# Tuning a minibinder against a DinB superfamily protein

The starting design is a 68-residue minibinder with three helices, set against a mostly helical surface of its target, a DinB superfamily protein from Bacteroidota. All structures and binding outcomes here come from computation, with nothing measured at the bench.

Target sequence: MSSTLLEFFERDLLKLREEIGLYAEESAIWEVRGSIANSAGALCLHLTGNLRHFIGAVLGNTGYIRQRDLEFSLRNVPRVELLAGIDEARTDIKNVLQHFSEADFDKTYPLEKHGQVVSNRYMLLHLLTHLNYHLGQVNYHRRLVS

Starting binder: SEFDDLSPAEQALVEAYLLKQLLERSGPPPGGPLARVFEREVERFEREADRLDPSFDRDEFLARFFRR

The two are predicted to dock like this:
Amino acid sequence: MSSTLLEFFERDLLKLREEIGLYAEESAIWEVRGSIANSAGALCLHLTGNLRHFIGAVLGNTGYIRQRDLEFSLRNVPRVELLAGIDEARTDIKNVLQHFSEADFDKTYPLEKHGQVVSNRYMLLHLLTHLNYHLGQVNYHRRLVS
Amino acid sequence: SEFDDLSPAEQALVEAYLLKQLLERSGPPPGGPLARVFEREVERFEREADRLDPSFDRDEFLARFFRR
Repeated sequence: MSSTLLEFFERDLLKLREEIGLYAEESAIWEVRGSIANSAGALCLHLTGNLRHFIGAVLGNTGYIRQRDLEFSLRNVPRVELLAGIDEARTDIKNVLQHFSEADFDKTYPLEKHGQVVSNRYMLLHLLTHLNYHLGQVNYHRRLVS
Repeated sequence: SEFDDLSPAEQALVEAYLLKQLLERSGPPPGGPLARVFEREVERFEREADRLDPSFDRDEFLARFFRR
């Protein structure tokens, strides 16, 4: 299971990295149009902050301190910093999951989700689908504003 | 974000749907032990949606959420 999850996370994060790189104008990453609530920049900060916290800090003890409010309030963070954040999330995920056994997946995740005790397996699949969903939003944002 | 604005039940259901799609496209071979592990987790996401909102019309919500 660890190799399959590593492949899924890596594929989606490399795609996110590619999508952020494909904006012709760096400022377009931060555009908000129509009824959408968030730019691709905010979604990228949110995704990397989410993964670095719930995988890196909680499972990997990296010492990362998440500032969730800043993920949605920051504007015009340089593209190179967005790409570095993606690469840090990739590193954290690899360092944690490459050592996960099936028994580690069955262990209780250290934090409750919506007031419930969940397994590491359940939590990691939640994080994967969360990444996958927002990646779709980033892809469409880029196609609309570029 | 639109996903983060969903109720916990709605989020669990969207996650089950996306996992099914991912497994169909890129998952392990059907009928093997690894495929069954993923299938059990999909069922856990669906049960969590039911626990969080037992009156929730899952098919109606998914049709509306993914219409676009």

In the binder's N-terminal loop, Phe3 rests on target His130 and Tyr133, while Asp4 pairs with target Arg68. Helix 1 runs along target Leu125, His126, Leu128 and Thr129. Helix 2 covers the target's N-terminal residues and the patch around Arg121 and Tyr122, and helix 3 reaches target Tyr133 through Phe65.

Every mutation is in the binder. Each candidate is built from and compared with the incumbent, meaning the best design so far.

## 1. L18Y

L18Y is predicted to be harmless but no improvement, so the starting design stays the incumbent. Leu18, in helix 1, lies against target Tyr133. Tyrosine keeps that contact and extends to target Thr129, while binder Glu48 settles against target Tyr122. There seems to be room for a ring here, but no reward for it.

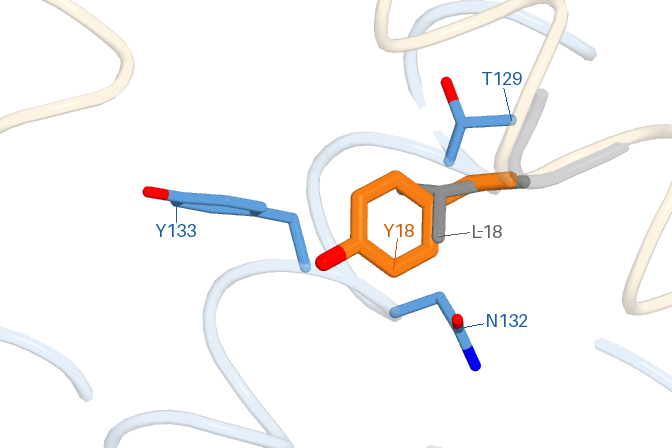
L18Y, with the old side chain in gray, the new one in orange, and target Thr129, Asn132 and Tyr133 in blue. These views use one predicted model apiece and draw its polar contacts as dashes; the description keeps to bonds found in a majority of the models.

## 2. E2D+Q11N+E41T

E2D+Q11N+E41T ranks far worse and is dropped. In the incumbent, loop residue Glu2 grazes target Tyr133 and Gln137, Gln11 of helix 1 brushes target His114, and Glu41 of helix 2 lies against target Arg121 and Leu125. With all three shortened, the binder cannot be placed reliably, so there are no new contacts to show which mutation is responsible.

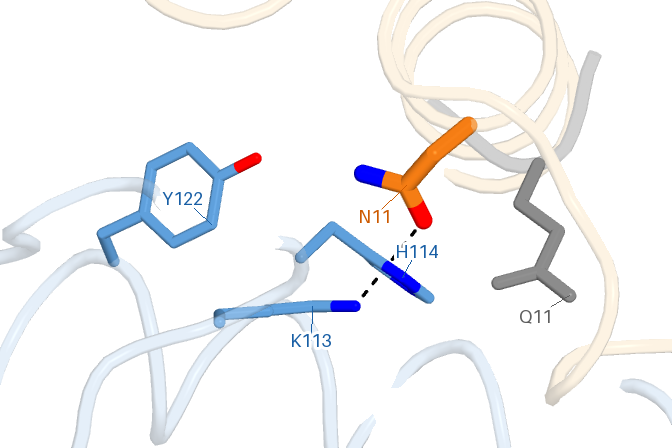
Q11N beside target Lys113, His114 and Tyr122.

## 3. E41Y

E41Y underperforms badly in silico and is not kept. The tyrosine retains Glu41's contacts with target Arg121 and Leu125 and adds Tyr122. Along helix 2, Leu34 gains target Thr4, but Val37 loses target Arg121 and Phe45 loses target His126. Removing a negative charge beside the arginine may be the cost, and the bulky ring may also shift the helix.

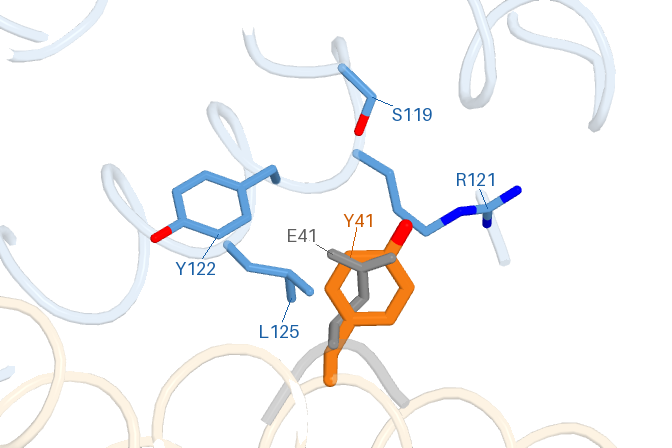
E41Y among target Ser119, Arg121, Tyr122 and Leu125.

## 4. V37A

V37A ranks level with the incumbent, which stays. Val37, in helix 2, leans on target Arg121, whereas the smaller alanine only skims target Met1. The valine's contact with the arginine therefore looks dispensable.

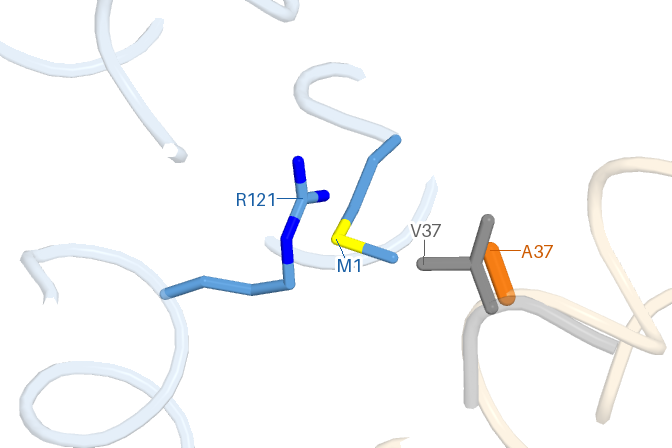
V37A with target Met1 and Arg121.

## 5. F38L

F38L is predicted to bind about as well as the incumbent and is not adopted. From helix 2, Phe38 nestles among target Met1, Thr4, Phe8 and Leu125. Leucine holds only Met1 and Leu125, while binder Val37 picks up target Met1. A smaller hydrophobic side chain appears sufficient for this largely nonpolar patch.

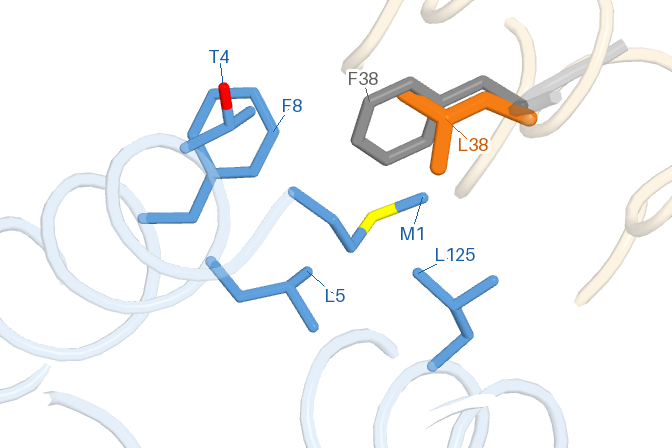
F38L facing target Met1, Thr4, Leu5, Phe8 and Leu125.

## 6. E41L

E41L scores far below the incumbent and is discarded. Glu41 sits against target Arg121 and Leu125, but the leucine variant has no dependable docked position. Leucine should suit a nonpolar neighbor like Leu125, so packing is probably only part of the glutamate's job. Threonine, tyrosine and leucine all remove its charge, which suggests that an acid near Arg121 matters, although no salt bridge is modelled there.

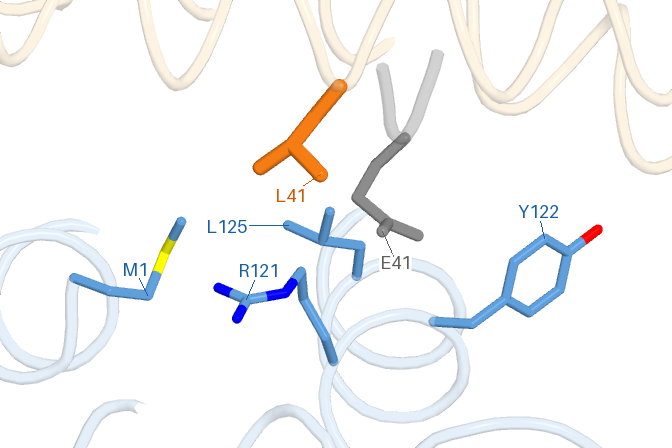
E41L near target Met1, Arg121, Tyr122 and Leu125.

## 7. D4Q+L19V+E48A

D4Q+L19V+E48A is predicted to be very harmful, and the incumbent stands. Loop residue Asp4 normally hydrogen bonds to target His46 and His130 and forms a salt bridge with Arg68. Leu19 of helix 1 touches target Leu125, and Glu48 of helix 2 lies at the fringe of target Gln116 and Tyr122.

The candidate finds no convincing binding mode. A longer, neutral glutamine cannot reproduce the salt bridge, making D4Q a natural suspect, but its effect is not separated from the others.

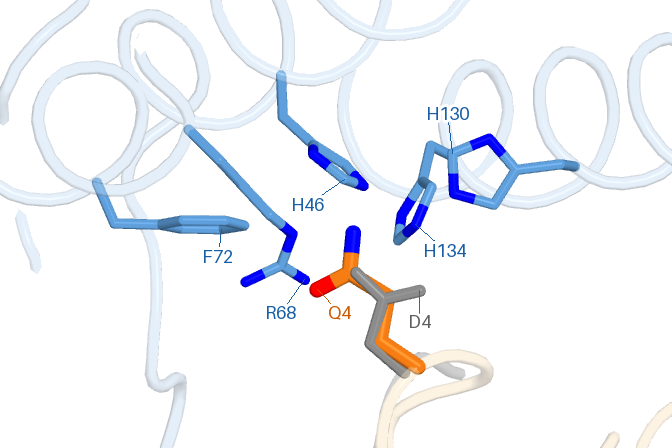
D4Q laid onto the earlier design's pose, with target His46, Arg68, Phe72, His130 and His134.

## 8. R51F

R51F ranks worse and is left behind. Arg51, in helix 2, lies along target Gln116, which the phenylalanine hardly reaches. A flexible, charged side chain probably suits this polar target loop better than a rigid hydrophobic ring does.

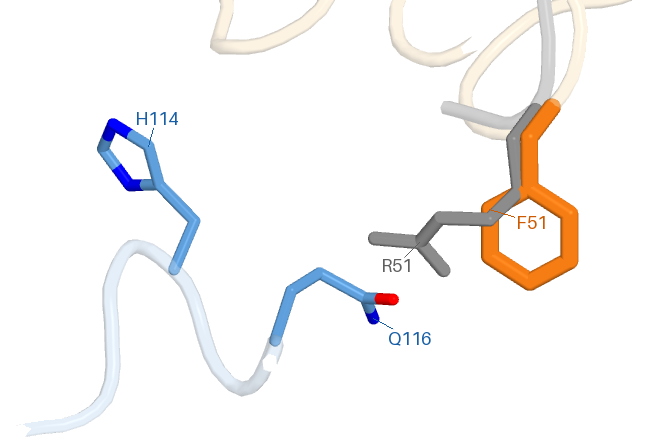
R51F next to target His114 and Gln116.

## 9. F3V+E15N+F38Y

F3V+E15N+F38Y is predicted to bind far worse and is rejected. In the binder's loop, Val3 keeps target Tyr133 but loses His130. In helix 1, Glu15 hydrogen bonds to target His126 and Thr129, whereas Asn15 bonds only to Thr129 and simply rests against His126. Tyr38 preserves the phenylalanine's packing and adds hydrogen bonds to the backbone of target Met1 and Leu5.

Helix 2 also loosens, with Val37, Arg44 and Phe45 losing target Arg121, Tyr122 and His126, respectively. The new backbone bonds apparently cannot offset the losses, though no single mutation can be blamed.

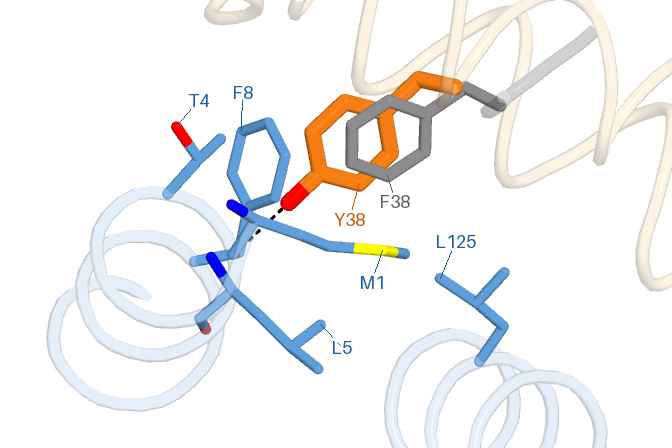
F38Y with target Met1, Thr4, Leu5, Phe8 and Leu125.

## 10. F3N

F3N underperforms in silico by a wide margin, leaving the starting design in place. Phe3 lays its ring against target His130 and Tyr133, and with asparagine there the binder's placement becomes uncertain. A small polar amide is a poor substitute for a broad nonpolar face. Together with the valine in candidate 9, this suggests that the loop needs a large side chain to anchor it on these target rings.

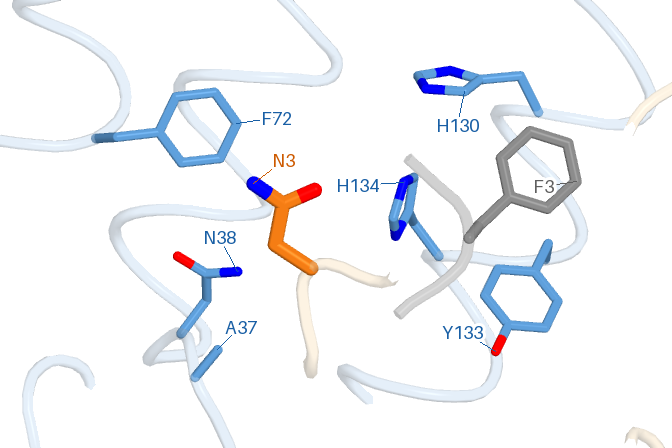
F3N superimposed on the earlier design's pose, near target Asn38, Phe72, His130, Tyr133 and His134.

## 11. E15D

E15D outperforms the starting design in silico and becomes the incumbent. Asp15 keeps the glutamate's hydrogen bonds to target His126 and Thr129, giving up only the packing against Thr129. Binder Phe3 now reaches target His126 as well. Aspartate offers the same carboxylate on a chain one carbon shorter, so it may make these bonds with less flexibility to lose, while leaving room for the phenylalanine.

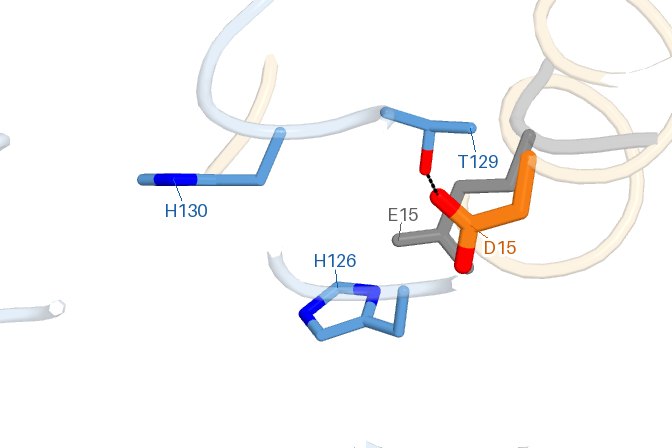
E15D beside target His126, Thr129 and His130.

## 12. E2D

E2D is predicted to be helpful and is carried forward with E15D. In the incumbent, loop residue Glu2 hydrogen bonds to target Tyr133. Asp2 bonds to both Tyr133 and target Gln137, so the shorter acid seems better placed between them. E2D was also part of candidate 2, whose poor showing now looks more likely to stem from Q11N or E41T, although the background differs.

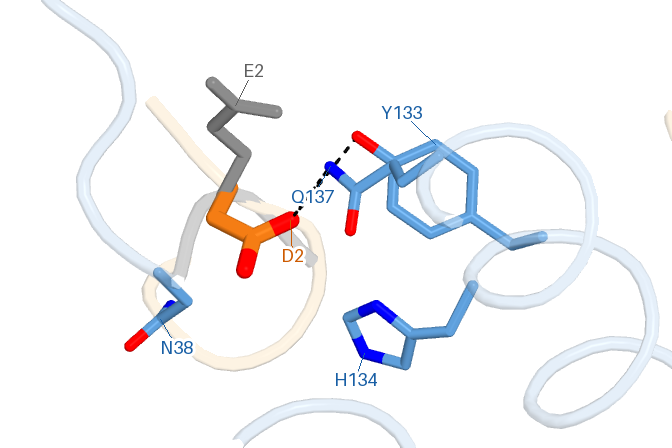
E2D near target Asn38, Tyr133, His134 and Gln137.

## 13. L52F

L52F scores on a par with the incumbent and is not retained. Leu52, in helix 2, has no lasting contact with the target, while phenylalanine reaches target His114 and Gln116. Both are polar loop residues, which may offer too little burial for the ring to pay off.

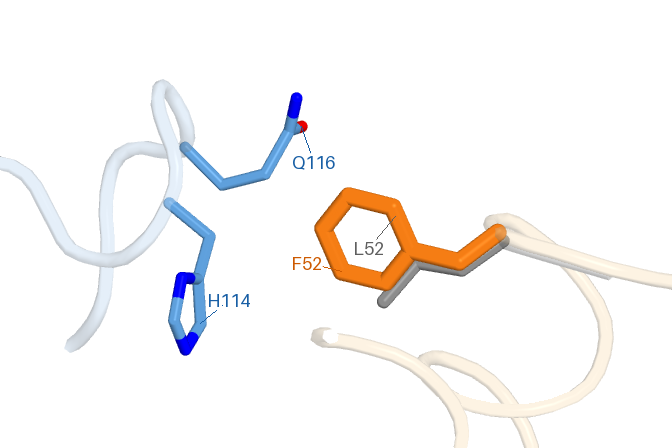
L52F alongside target His114 and Gln116.

## 14. L22I+R44H+E48D

L22I+R44H+E48D ranks better, and all three mutations join the incumbent. In helix 1, Ile22 keeps the leucine's contacts with target Phe8 and Leu128 and adds Asn132. In helix 2, His44 rests on target Tyr122 as the arginine did. Asp48 both presses against and hydrogen bonds to that tyrosine, which Glu48 only grazed.

Elsewhere, binder Gln11 gains a hydrogen bond to target Lys113, and binder Arg51 leaves target Gln116. The added packing and hydrogen bonds are plausible sources of the gain, but this candidate cannot apportion the credit.

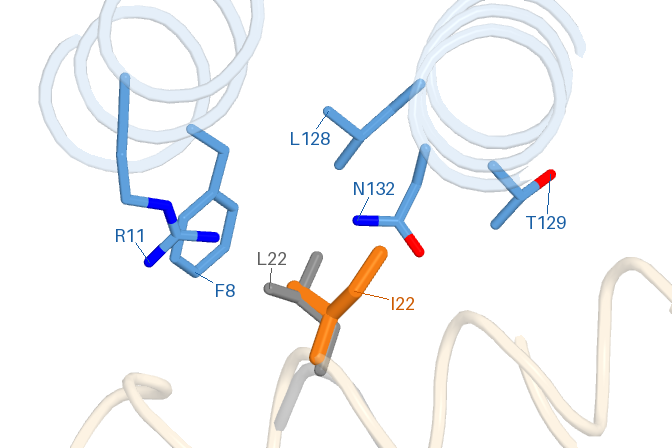
L22I among target Phe8, Arg11, Leu128, Thr129 and Asn132.

## 15. L52F

L52F, on the updated incumbent, is predicted to be neutral and is left out. Phenylalanine again meets target His114 and Gln116, where leucine makes no consistent contact. This time binder Gln11 also loses its bond to target Lys113, so one interaction with this target loop is traded for another without a net gain.

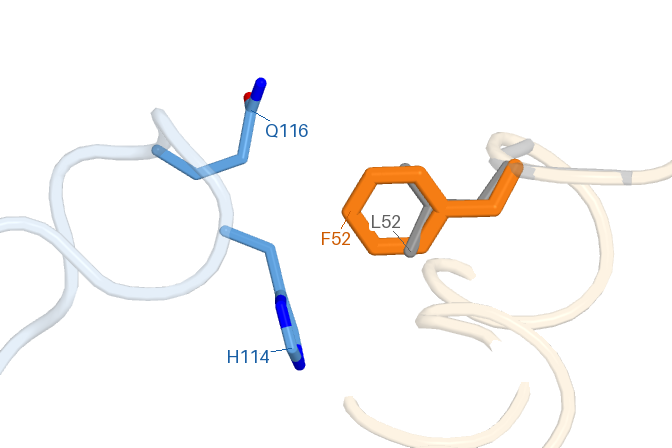
L52F with target His114 and Gln116.

## 16. H44R

H44R, a reversion, ranks about the same, so His44 stays. Either side chain lies against target Tyr122, as both offer a flat group that suits an aromatic ring. This implies that the gain in candidate 14 owes more to L22I, E48D or both than to R44H.

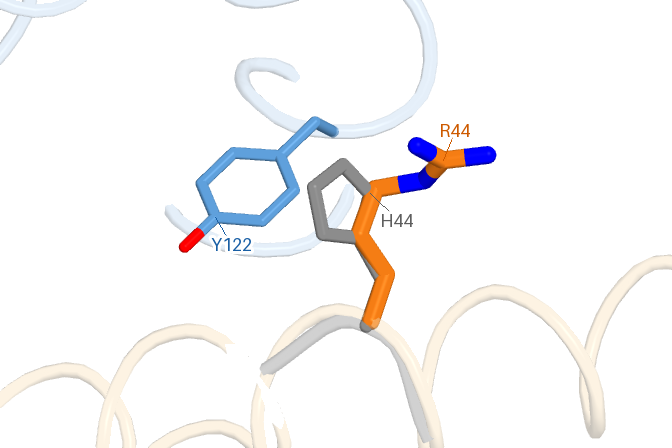
H44R against target Tyr122.

## 17. V37M

V37M makes no clear difference in silico, and the incumbent keeps its valine. Methionine maintains the contact with target Arg121 and stretches to target Met1. Since alanine was also tolerated earlier, this helix 2 position seems fairly indifferent to side-chain size.

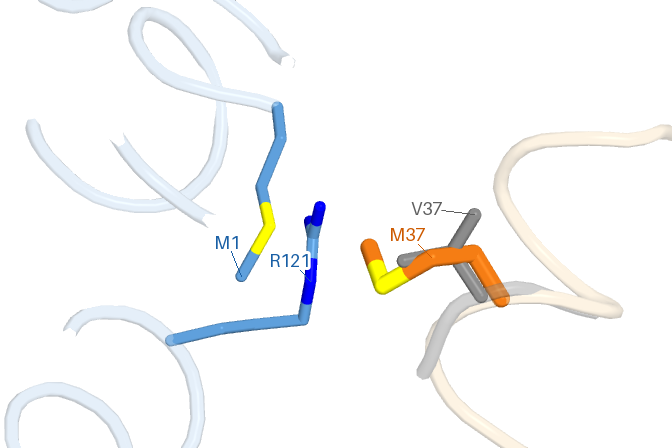
V37M beside target Met1 and Arg121.

## 18. F45V

F45V is predicted to bind worse and is dropped. Phe45, in helix 2, spans target Tyr122, Leu125 and His126, but valine reaches only Tyr122. The binder's N-terminal loop changes too. Ser1 loses its contact with target Phe72 and its hydrogen bond to target His134, while Asp4 gains a bond to His134 but loses its salt bridge with target Arg68. The large ring may help seat the whole binder as well as filling its own site.

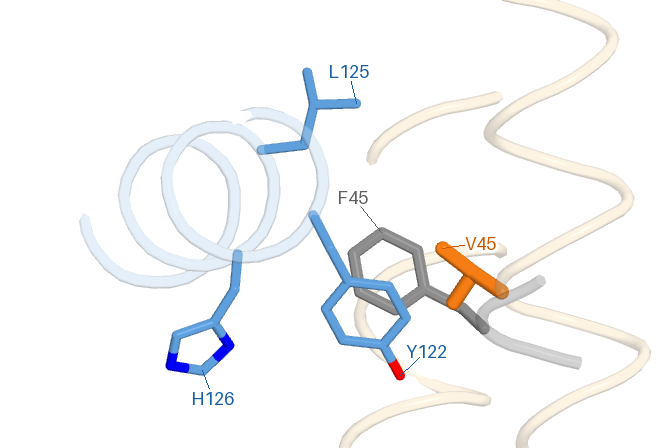
F45V facing target Tyr122, Leu125 and His126.

## 19. F38L

F38L scores level with the incumbent, so Phe38 remains. As in candidate 5, leucine keeps target Met1 and Leu125 and gives up Thr4 and Phe8, while binder Val37 gains target Met1. Binder Gln11 also loses its bond to target Lys113. Tolerance in both backgrounds suggests that this site does not require an aromatic ring.

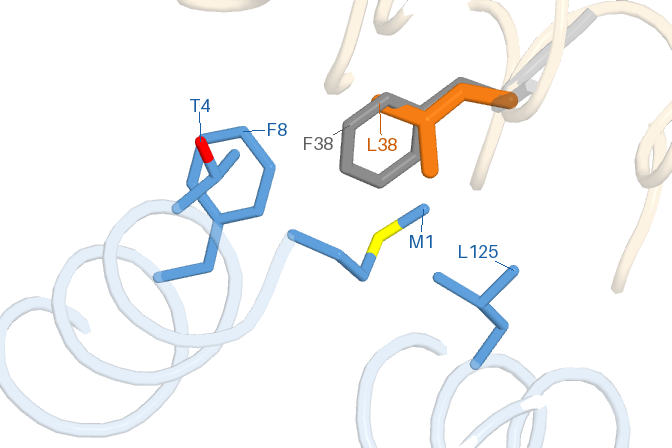
F38L near target Met1, Thr4, Phe8 and Leu125.

## The resulting design

The best design overall is candidate 14, which carries E2D+E15D+L22I+R44H+E48D. It ranks far better than the starting design, and its interface is predicted with confidence.

Final binder: SDFDDLSPAEQALVDAYLLKQILERSGPPPGGPLARVFEREVEHFERDADRLDPSFDRDEFLARFFRR

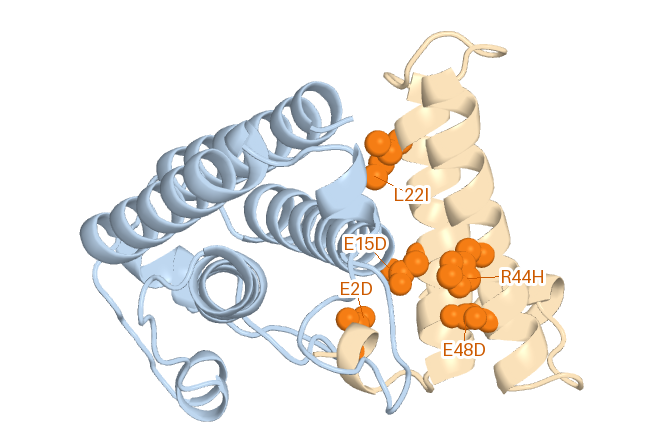
The whole final complex, with the target in pale blue, the binder in pale orange and the side chains that differ from the start as orange spheres.

## What this target wants from a binder

The predictions favor large aromatic side chains at binder positions 3 and 45. Phe3 covers target His126, His130 and Tyr133, and Phe45 covers target Tyr122, Leu125 and His126.

Around these rings, they favor well-placed acids. Aspartate is preferred to glutamate at position 15, facing target His126 and Thr129, and at position 2, facing target Tyr133 and Gln137. Glu41 is best left beside target Arg121. Asp4 by target Arg68, Asp48 by target Tyr122 and the hydrophobic Ile22 by target Phe8 and Leu128 also look useful, though those positions were only changed in combinations.

There is more latitude at binder positions 18, 37, 38, 44 and 52, where the single mutations tried are predicted to be neutral even when they add contacts. The changes to avoid, on these predictions, are shrinking Phe3 or Phe45, replacing Glu41 with an uncharged residue, and putting a hydrophobic ring in place of Arg51.